Designing a minibinder against a PepSY domain-containing protein

The target, a PepSY domain-containing protein from unclassified Betaproteobacteria (possibly one domain of it): MRKISLLAILLAALPAAAYDVNGVALGAHENEVKKRFPSIHCQELQWKSLAAERRCDDSKVAFGGAEVRITFYLKRNAVQAFDLRFDPKDIDRIAAFAKLRYGAPASETRDNIETAGKAARQIYKLLWEKGDEHAVLVAQPDKRRGTLSVSRGNFDEEIYRVR

The starting design, a helical minibinder of 71 residues: MTLEEKAREYIKDEYEDDEELIEKYLKLLENPEVKKLIKDKVKKLKKIFDDDDDWAIEWIFDEYIPIFLQK

The predicted pose of the binder on its target:
Amino acid sequence: MRKISLLAILLAALPAAAYDVNGVALGAHENEVKKRFPSIHCQELQWKSLAAERRCDDSKVAFGGAEVRITFYLKRNAVQAFDLRFDPKDIDRIAAFAKLRYGAPASETRDNIETAGKAARQIYKLLWEKGDEHAVLVAQPDKRRGTLSVSRGNFDEEIYRVR
Amino acid sequence: MTLEEKAREYIKDEYEDDEELIEKYLKLLENPEVKKLIKDKVKKLKKIFDDDDDWAIEWIFDEYIPIFLQK
Repeated sequence: MRKISLLAILLAALPAAAYDVNGVALGAHENEVKKRFPSIHCQELQWKSLAAERRCDDSKVAFGGAEVRITFYLKRNAVQAFDLRFDPKDIDRIAAFAKLRYGAPASETRDNIETAGKAARQIYKLLWEKGDEHAVLVAQPDKRRGTLSVSRGNFDEEIYRVR
Repeated sequence: MTLEEKAREYIKDEYEDDEELIEKYLKLLENPEVKKLIKDKVKKLKKIFDDDDDWAIEWIFDEYIPIFLQK
């Protein structure tokens, strides 16, 4: 067992998947996504993204007793990120379930946003971080949708960048 | 509400703090090629996504609008 220190270093350097939806987390293969979401539709992206090659989309998915829409982004047959989209009226239910499942957030804020010529509005944000994974919940009561996004590194900045 | 009206509302809501970008996207919706793309793709996507026009609009802006900004 003279190589235990090298194996321990490798195990300590590999982050465990922290955030999931219905048992699918970052790094999952497309076949696992299709198994857990039998009505999901997968296709290649219509643009050459730096961050992903394919997306899988499903509607009317249950998350914490609320109806959500989900998108998985995949590169080399592995989930790189996913987004849940939901009606902001469900934010309390979604947030409670996410806190139960993901643990205590690193940040929970309610920011007031003022734009010239508009009434002040509040943005509710939860942030989870573990290793290189991030989960961000955002909702405003008066907007069309709230989102829960799970990704690694700079995925959110790179997904719509085309070279 | 028409698909065009839904698309205009999506743009204003999504980019509400960037008036220059909103104007650019609203002009893009006046392009007949873009109008035809939206109509055709929404019809296909509604079959997949359980007649959800709002989801179809969001999907089109995710997948196709970046291509037209290059023109």

The site spans strands and loops of the target and is rich in positive charge. The binder's fourth helix lies across the target's R55, D57, R69 and R85 and reaches a loop containing Q46 and W47. Its third helix meets the target's H41, while its first helix meets the target's R144. All effects on binding described here, and the structures behind them, are computed rather than measured.

Each variant makes replacements in the working design, meaning the best binder so far.

1. What does Y10W do in the binder's first helix? The modelled interaction is about the same, so the starting design stays. Y10 rests against the target's R144, whereas W10 only grazes it. Aromatic rings can pair well with arginine, but the larger ring finds no extra contact here.

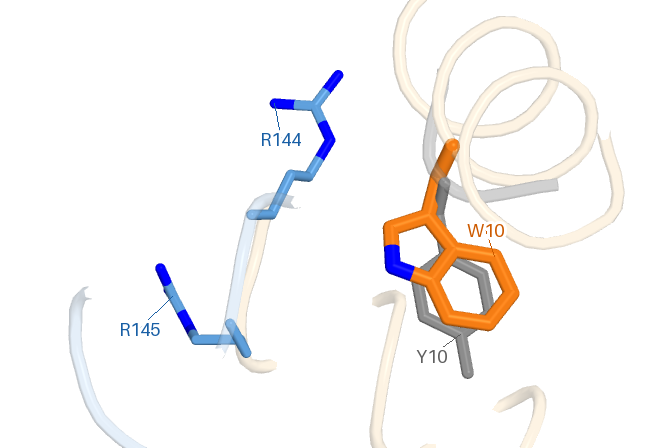
Y10W beside the target's R144 and R145, with the old side chain in gray, the new one in orange and target residues in blue. Throughout, dashed lines are the polar contacts of just the one model drawn; the discussion ignores those that don't recur across predictions.

2. How do D13Y and E58D fare together? They leave the score essentially level and are not kept. Binder position 13 trades its salt bridge to the target's R144 for contact with D142, K143 and R144, plus a hydrogen bond to the K143 backbone. The shorter acid at 58 keeps the target's R145 but switches from R85 to R144. New hydrogen bonds also link the binder's backbone to the target, so gains and losses may cancel.

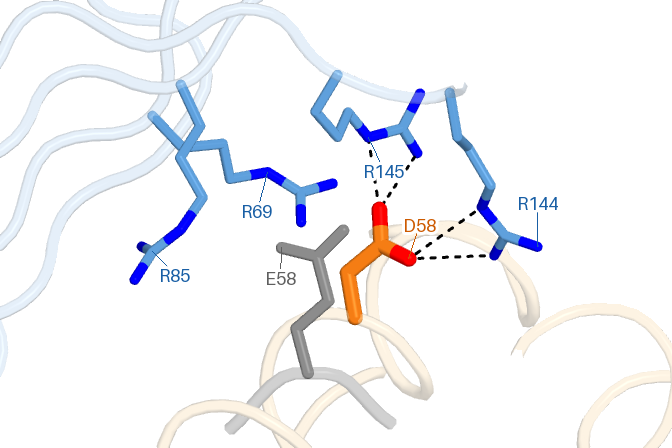
E58D among the target's R69, R85, R144 and R145.

3. What happens with W55Q in the fourth helix? This variant is predicted to bind worse and is dropped. The binder's W55 lies against the target's R69 and R85, and with glutamine there the complex cannot be modelled reliably. A broad aromatic face probably suits these flat, positively charged groups better than a small amide does.

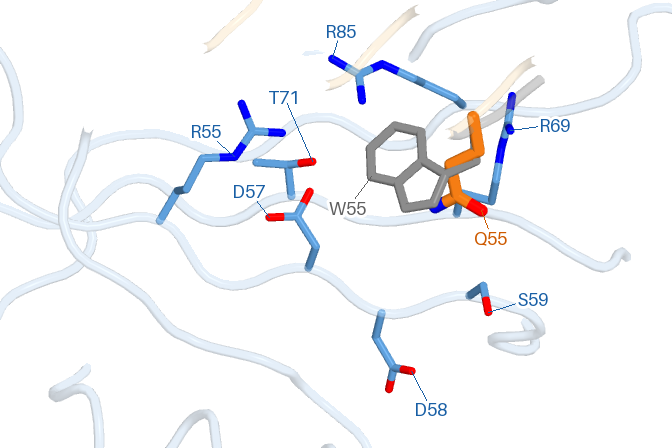
W55Q with nearby target residues, including D57, R69 and R85.

4. What about Y10F combined with W55A? The result is a predicted loss, and the starting design stands. No dependable arrangement emerges, so the new contacts are unknown. Alanine removes the ring that met the target's R69 and R85, which fits the previous result, but the effects of the two replacements cannot be separated.

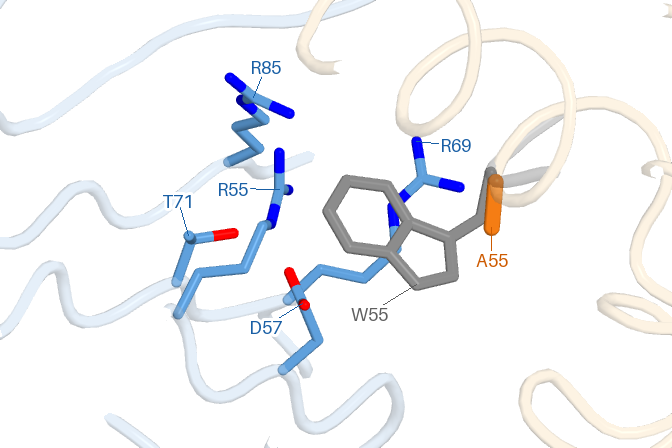
W55A near the target's R55, D57, R69, T71 and R85.

5. How does D50R, a charge reversal in a binder loop, play out? The modelled interaction gets much stronger, and this becomes the working design. D50 formed a salt bridge with the target's K60; R50 lies along that lysine and hydrogen bonds to it through its own backbone, while the binder's D51 takes over the salt bridge. Farther away, binder E16 gains target K118 and binder P66 gains target W47, although E58 and E63 give up some contact. The benefit seems to come from this wider rearrangement, since charge alone would argue against arginine beside lysine.

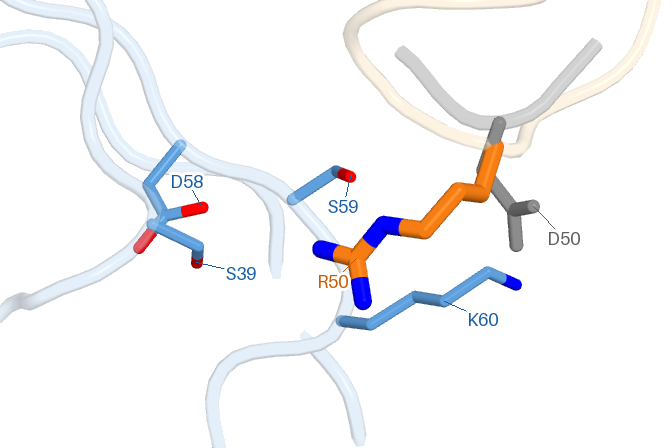
D50R alongside the target's S39, D58, S59 and K60.

6. What comes of pairing E16D with D54P? The pair is inferior by the score and is set aside. The binder's D16 keeps the salt bridge to the target's K118 and adds R121 and K143, while P54 sits more closely against the target's R144 than D54 did. However, the binder's Y10 and D13 lose R144, and its D17 loses R121. Those losses may outweigh the new contacts.

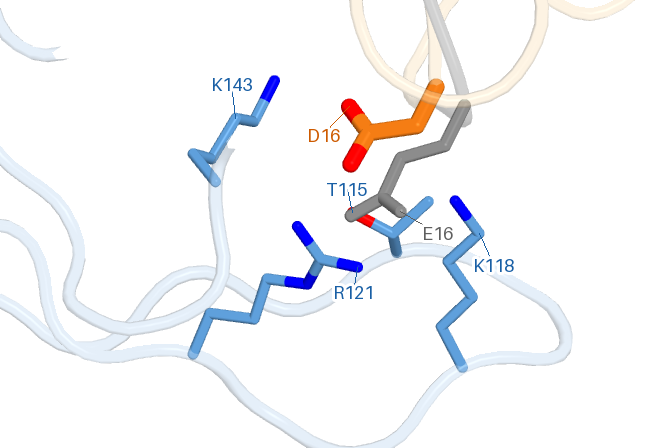
E16D with the target's T115, K118, R121 and K143.

7. Does lengthening an acid with D62E make a difference? It weakens the modelled interaction, so D62 stays. Either acid forms salt bridges with the target's R55 and R85. The changes lie elsewhere: the binder's Y10, E16 and D51 lose the target's R144, K118 and K60, respectively, though binder D17 picks up K118. Accommodating the extra length may shift the binder away from its outer contacts.

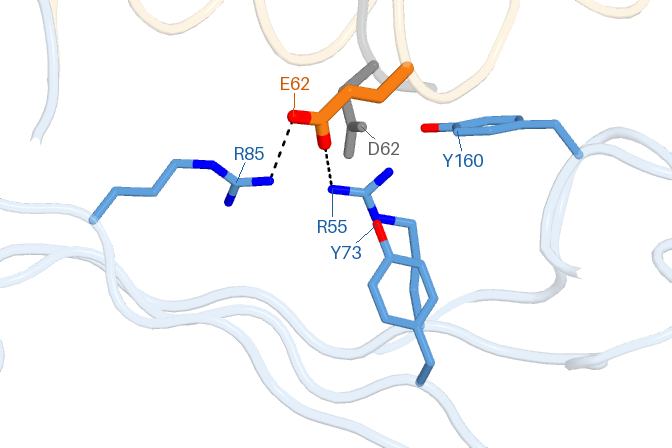
D62E facing the target's R55, Y73, R85 and Y160.

8. Where do E16F and E63R lead? They bring a large predicted loss and are discarded. The binder's E16 paired with the target's K118, while E63 formed a salt bridge with the target's R55 and hydrogen bonds to Q46 and W47. The variant has no trustworthy placement. Putting a positive charge near R55 is a plausible cause, but removing the acid at 16 could also matter.

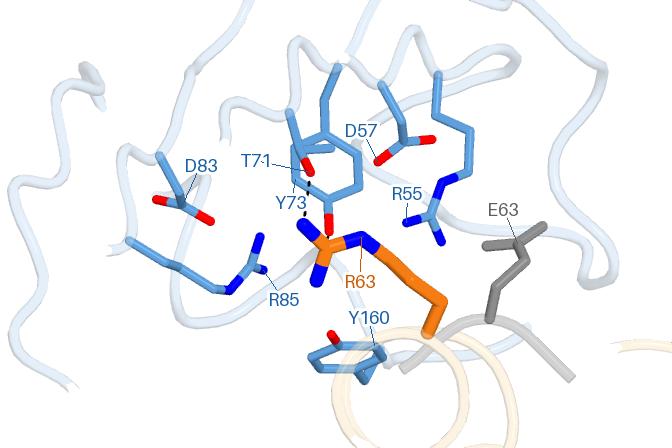
E63R with target residues including R55, D57, Y73 and R85.

9. What does Y10F do by itself? The binder is predicted to bind worse, so tyrosine remains. F10 still touches the target's R144, but the binder's E16, D51 and Q70 lose their links to the target's K118, K60 and K48. Since tryptophan was tolerated in the starting design, a polar group on the ring may help, though the local contacts do not explain why.

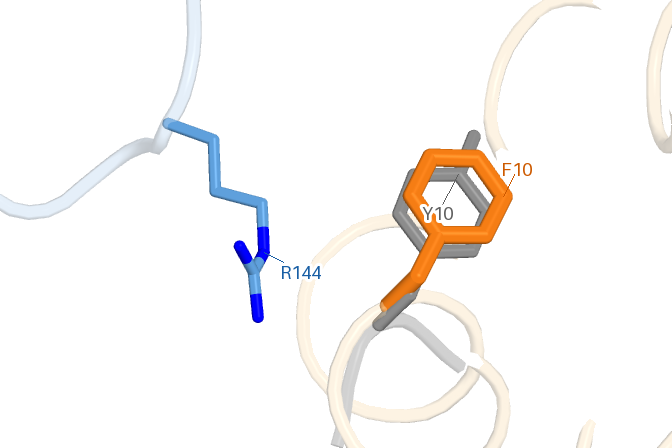
Y10F next to the target's R144.

10. How does the fourth helix respond to P66I? The modelled interaction gets weaker, and proline is retained. Isoleucine keeps proline's contact with the target's W47 and also reaches Y160. Other contacts appear too, but the binder's E16 and D51 lose their salt bridges, and its F49 no longer nestles against the target's S59. Extra hydrophobic contact at one spot may come at the expense of fit elsewhere.

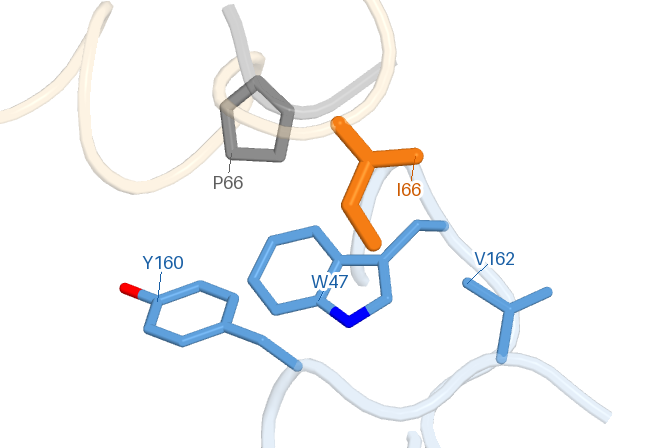
P66I beside the target's W47, Y160 and V162.

11. What is the effect of F49L with E58T? This variant is far inferior by the score and goes no further. The binder's F49 lay against the target's D57, D58, S59 and R69, and its E58 formed a salt bridge with the target's R145. The new complex is too uncertain to read. Losing the ring, the charge or both could be responsible, and threonine is also less suited to a helix.

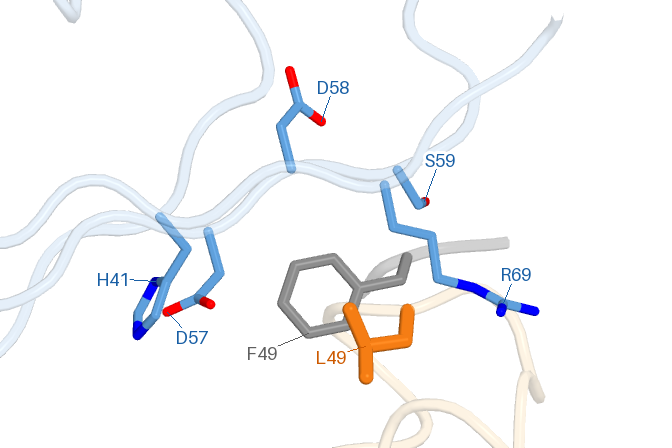
F49L among the target's H41, D57, D58, S59 and R69.

12. What follows from exchanging aromatic rings with W59Y? A large predicted gain follows, and Y59 joins R50 in the working design. W59 contacted the target's Q43, R55, D57 and R69, with a hydrogen bond to D57. Tyrosine lies against just R55 and D57, and the binder's D51 and I67 also lose contacts. The smaller ring may fit more comfortably, but the contacts alone do not account for the improvement.

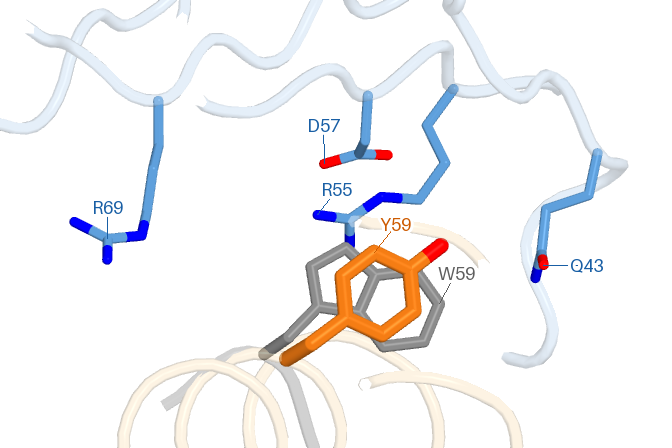
W59Y with the target's Q43, R55, D57 and R69.

13. Does E19P, in the binder's second helix, matter? It gives a predicted loss and is not adopted. Neither residue makes lasting contact with the target, so the effect is presumably indirect. Proline restricts the backbone and may alter how the helices sit. The binder's Y64 loses a hydrogen bond to the target's Q43, although its D13 and I67 gain contacts.

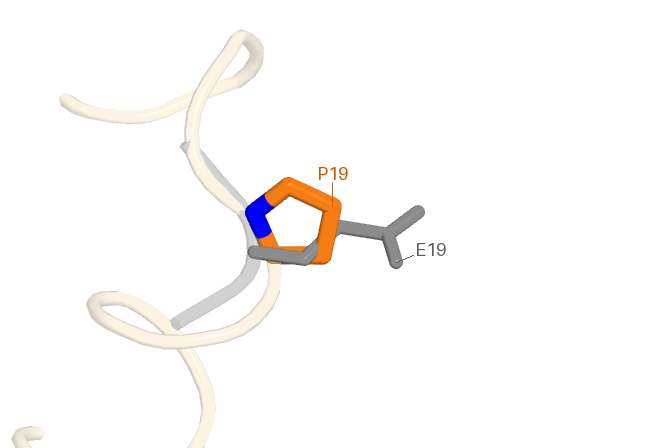
E19P in the binder, with no target residue close enough to draw.

14. How does E16D fare alongside I67V? This variant is predicted to bind better, and both replacements enter the working design. Where E16 paired with the target's K143, D16 reaches K118 as well, despite sitting near the like charge of the target's D142. V67 settles against the target's Q46 and W47, which I67 only brushed. Either replacement could supply the gain, and the earlier loss with D54P cautions against treating E16D as helpful in every setting.

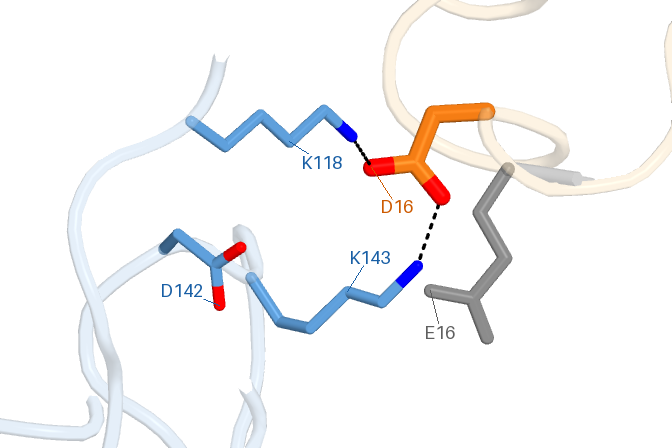
E16D near the target's K118, D142 and K143.

15. What happens when E63Q removes a charge but preserves size? The modelled interaction gets weaker, so E63 stays. Glutamine still lies against the target's L45, Q46 and R55, and hydrogen bonds to Q43, R55 and the E44 backbone. It gives up the salt bridge to R55 and the hydrogen bonds to W47 and the Q46 backbone. Together with the variant containing E63R, this suggests that the position favors a negative charge.

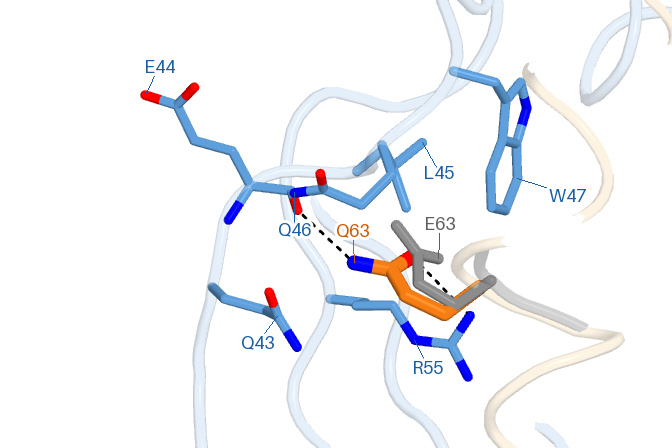
E63Q amid the target's Q43, E44, L45, Q46, W47 and R55.

16. What do D13E and F49Q do together? They are inferior by the score, and neither is kept. The binder's E13 preserves the salt bridge to the target's R144. Q49 retains contact with the target's H41 and a backbone hydrogen bond to S59, but lacks the ring's close fit against D57 and S59. Amid other shifts, binder D16 loses target K118. The missing ring is a reasonable suspect, though its effect is not isolated.

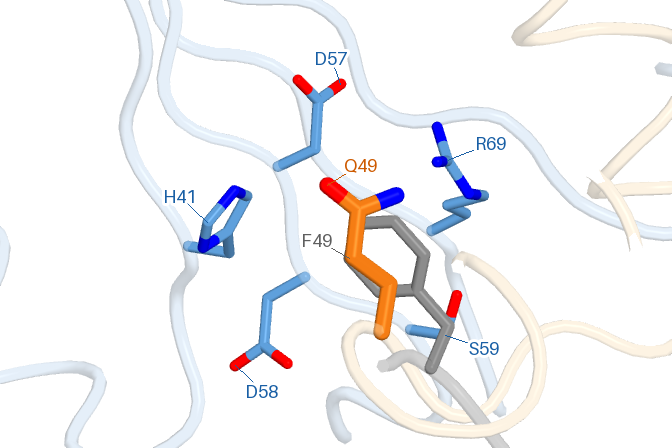
F49Q beside the target's H41, D57, D58, S59 and R69.

The best design overall carries E16D, D50R, W59Y and I67V: MTLEEKAREYIKDEYDDDEELIEKYLKLLENPEVKKLIKDKVKKLKKIFRDDDDWAIEYIFDEYIPVFLQK

Its interface is modelled with confidence, and it is predicted to bind far better than the starting design.

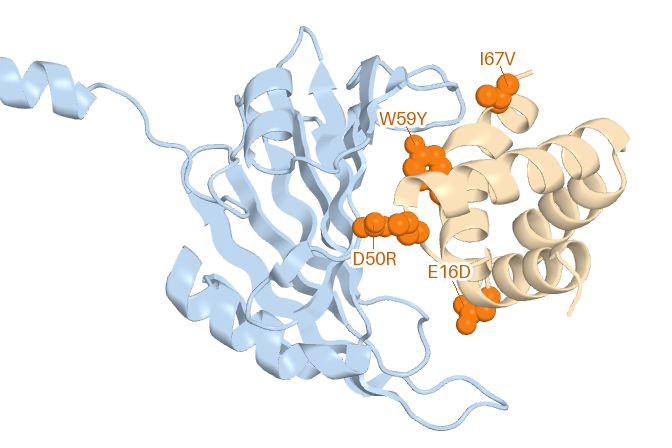
The whole final complex, with the target in pale blue, the binder in pale orange and side chains that differ from the start as orange spheres.

The predictions favor a binder that meets this target's arginines with acids and aromatic rings, chiefly along the fourth helix. Binder W55 supplies a broad ring against the target's R69 and R85, while tyrosine is much preferred to tryptophan at 59, against the target's R55 and D57. That same R55 pairs with the binder's D62 and E63, where the predictions favor the shorter acid at 62 and an acid over an amide at 63. Binder E58, facing the target's R85 and R145, and binder F49, against its H41, D57 and S59, also look worth keeping, though they were changed only alongside other positions.

Around that center, the favored design places Y10 and an acid at 13 against the target's R144, an acid at 16 near its K118 and K143, and compact P66 and V67 against its W47. Arginine at binder position 50 brings a large predicted gain but has no steady target contact in the final model, so it may act through the shape of its loop.

The predictions argue against removing the rings at binder positions 49 and 55, neutralizing or reversing the charge at 63, lengthening the acid at 62, and introducing F10, P19 or I66. They also favor judging the whole interface, because a replacement that adds contacts locally can cost others far away.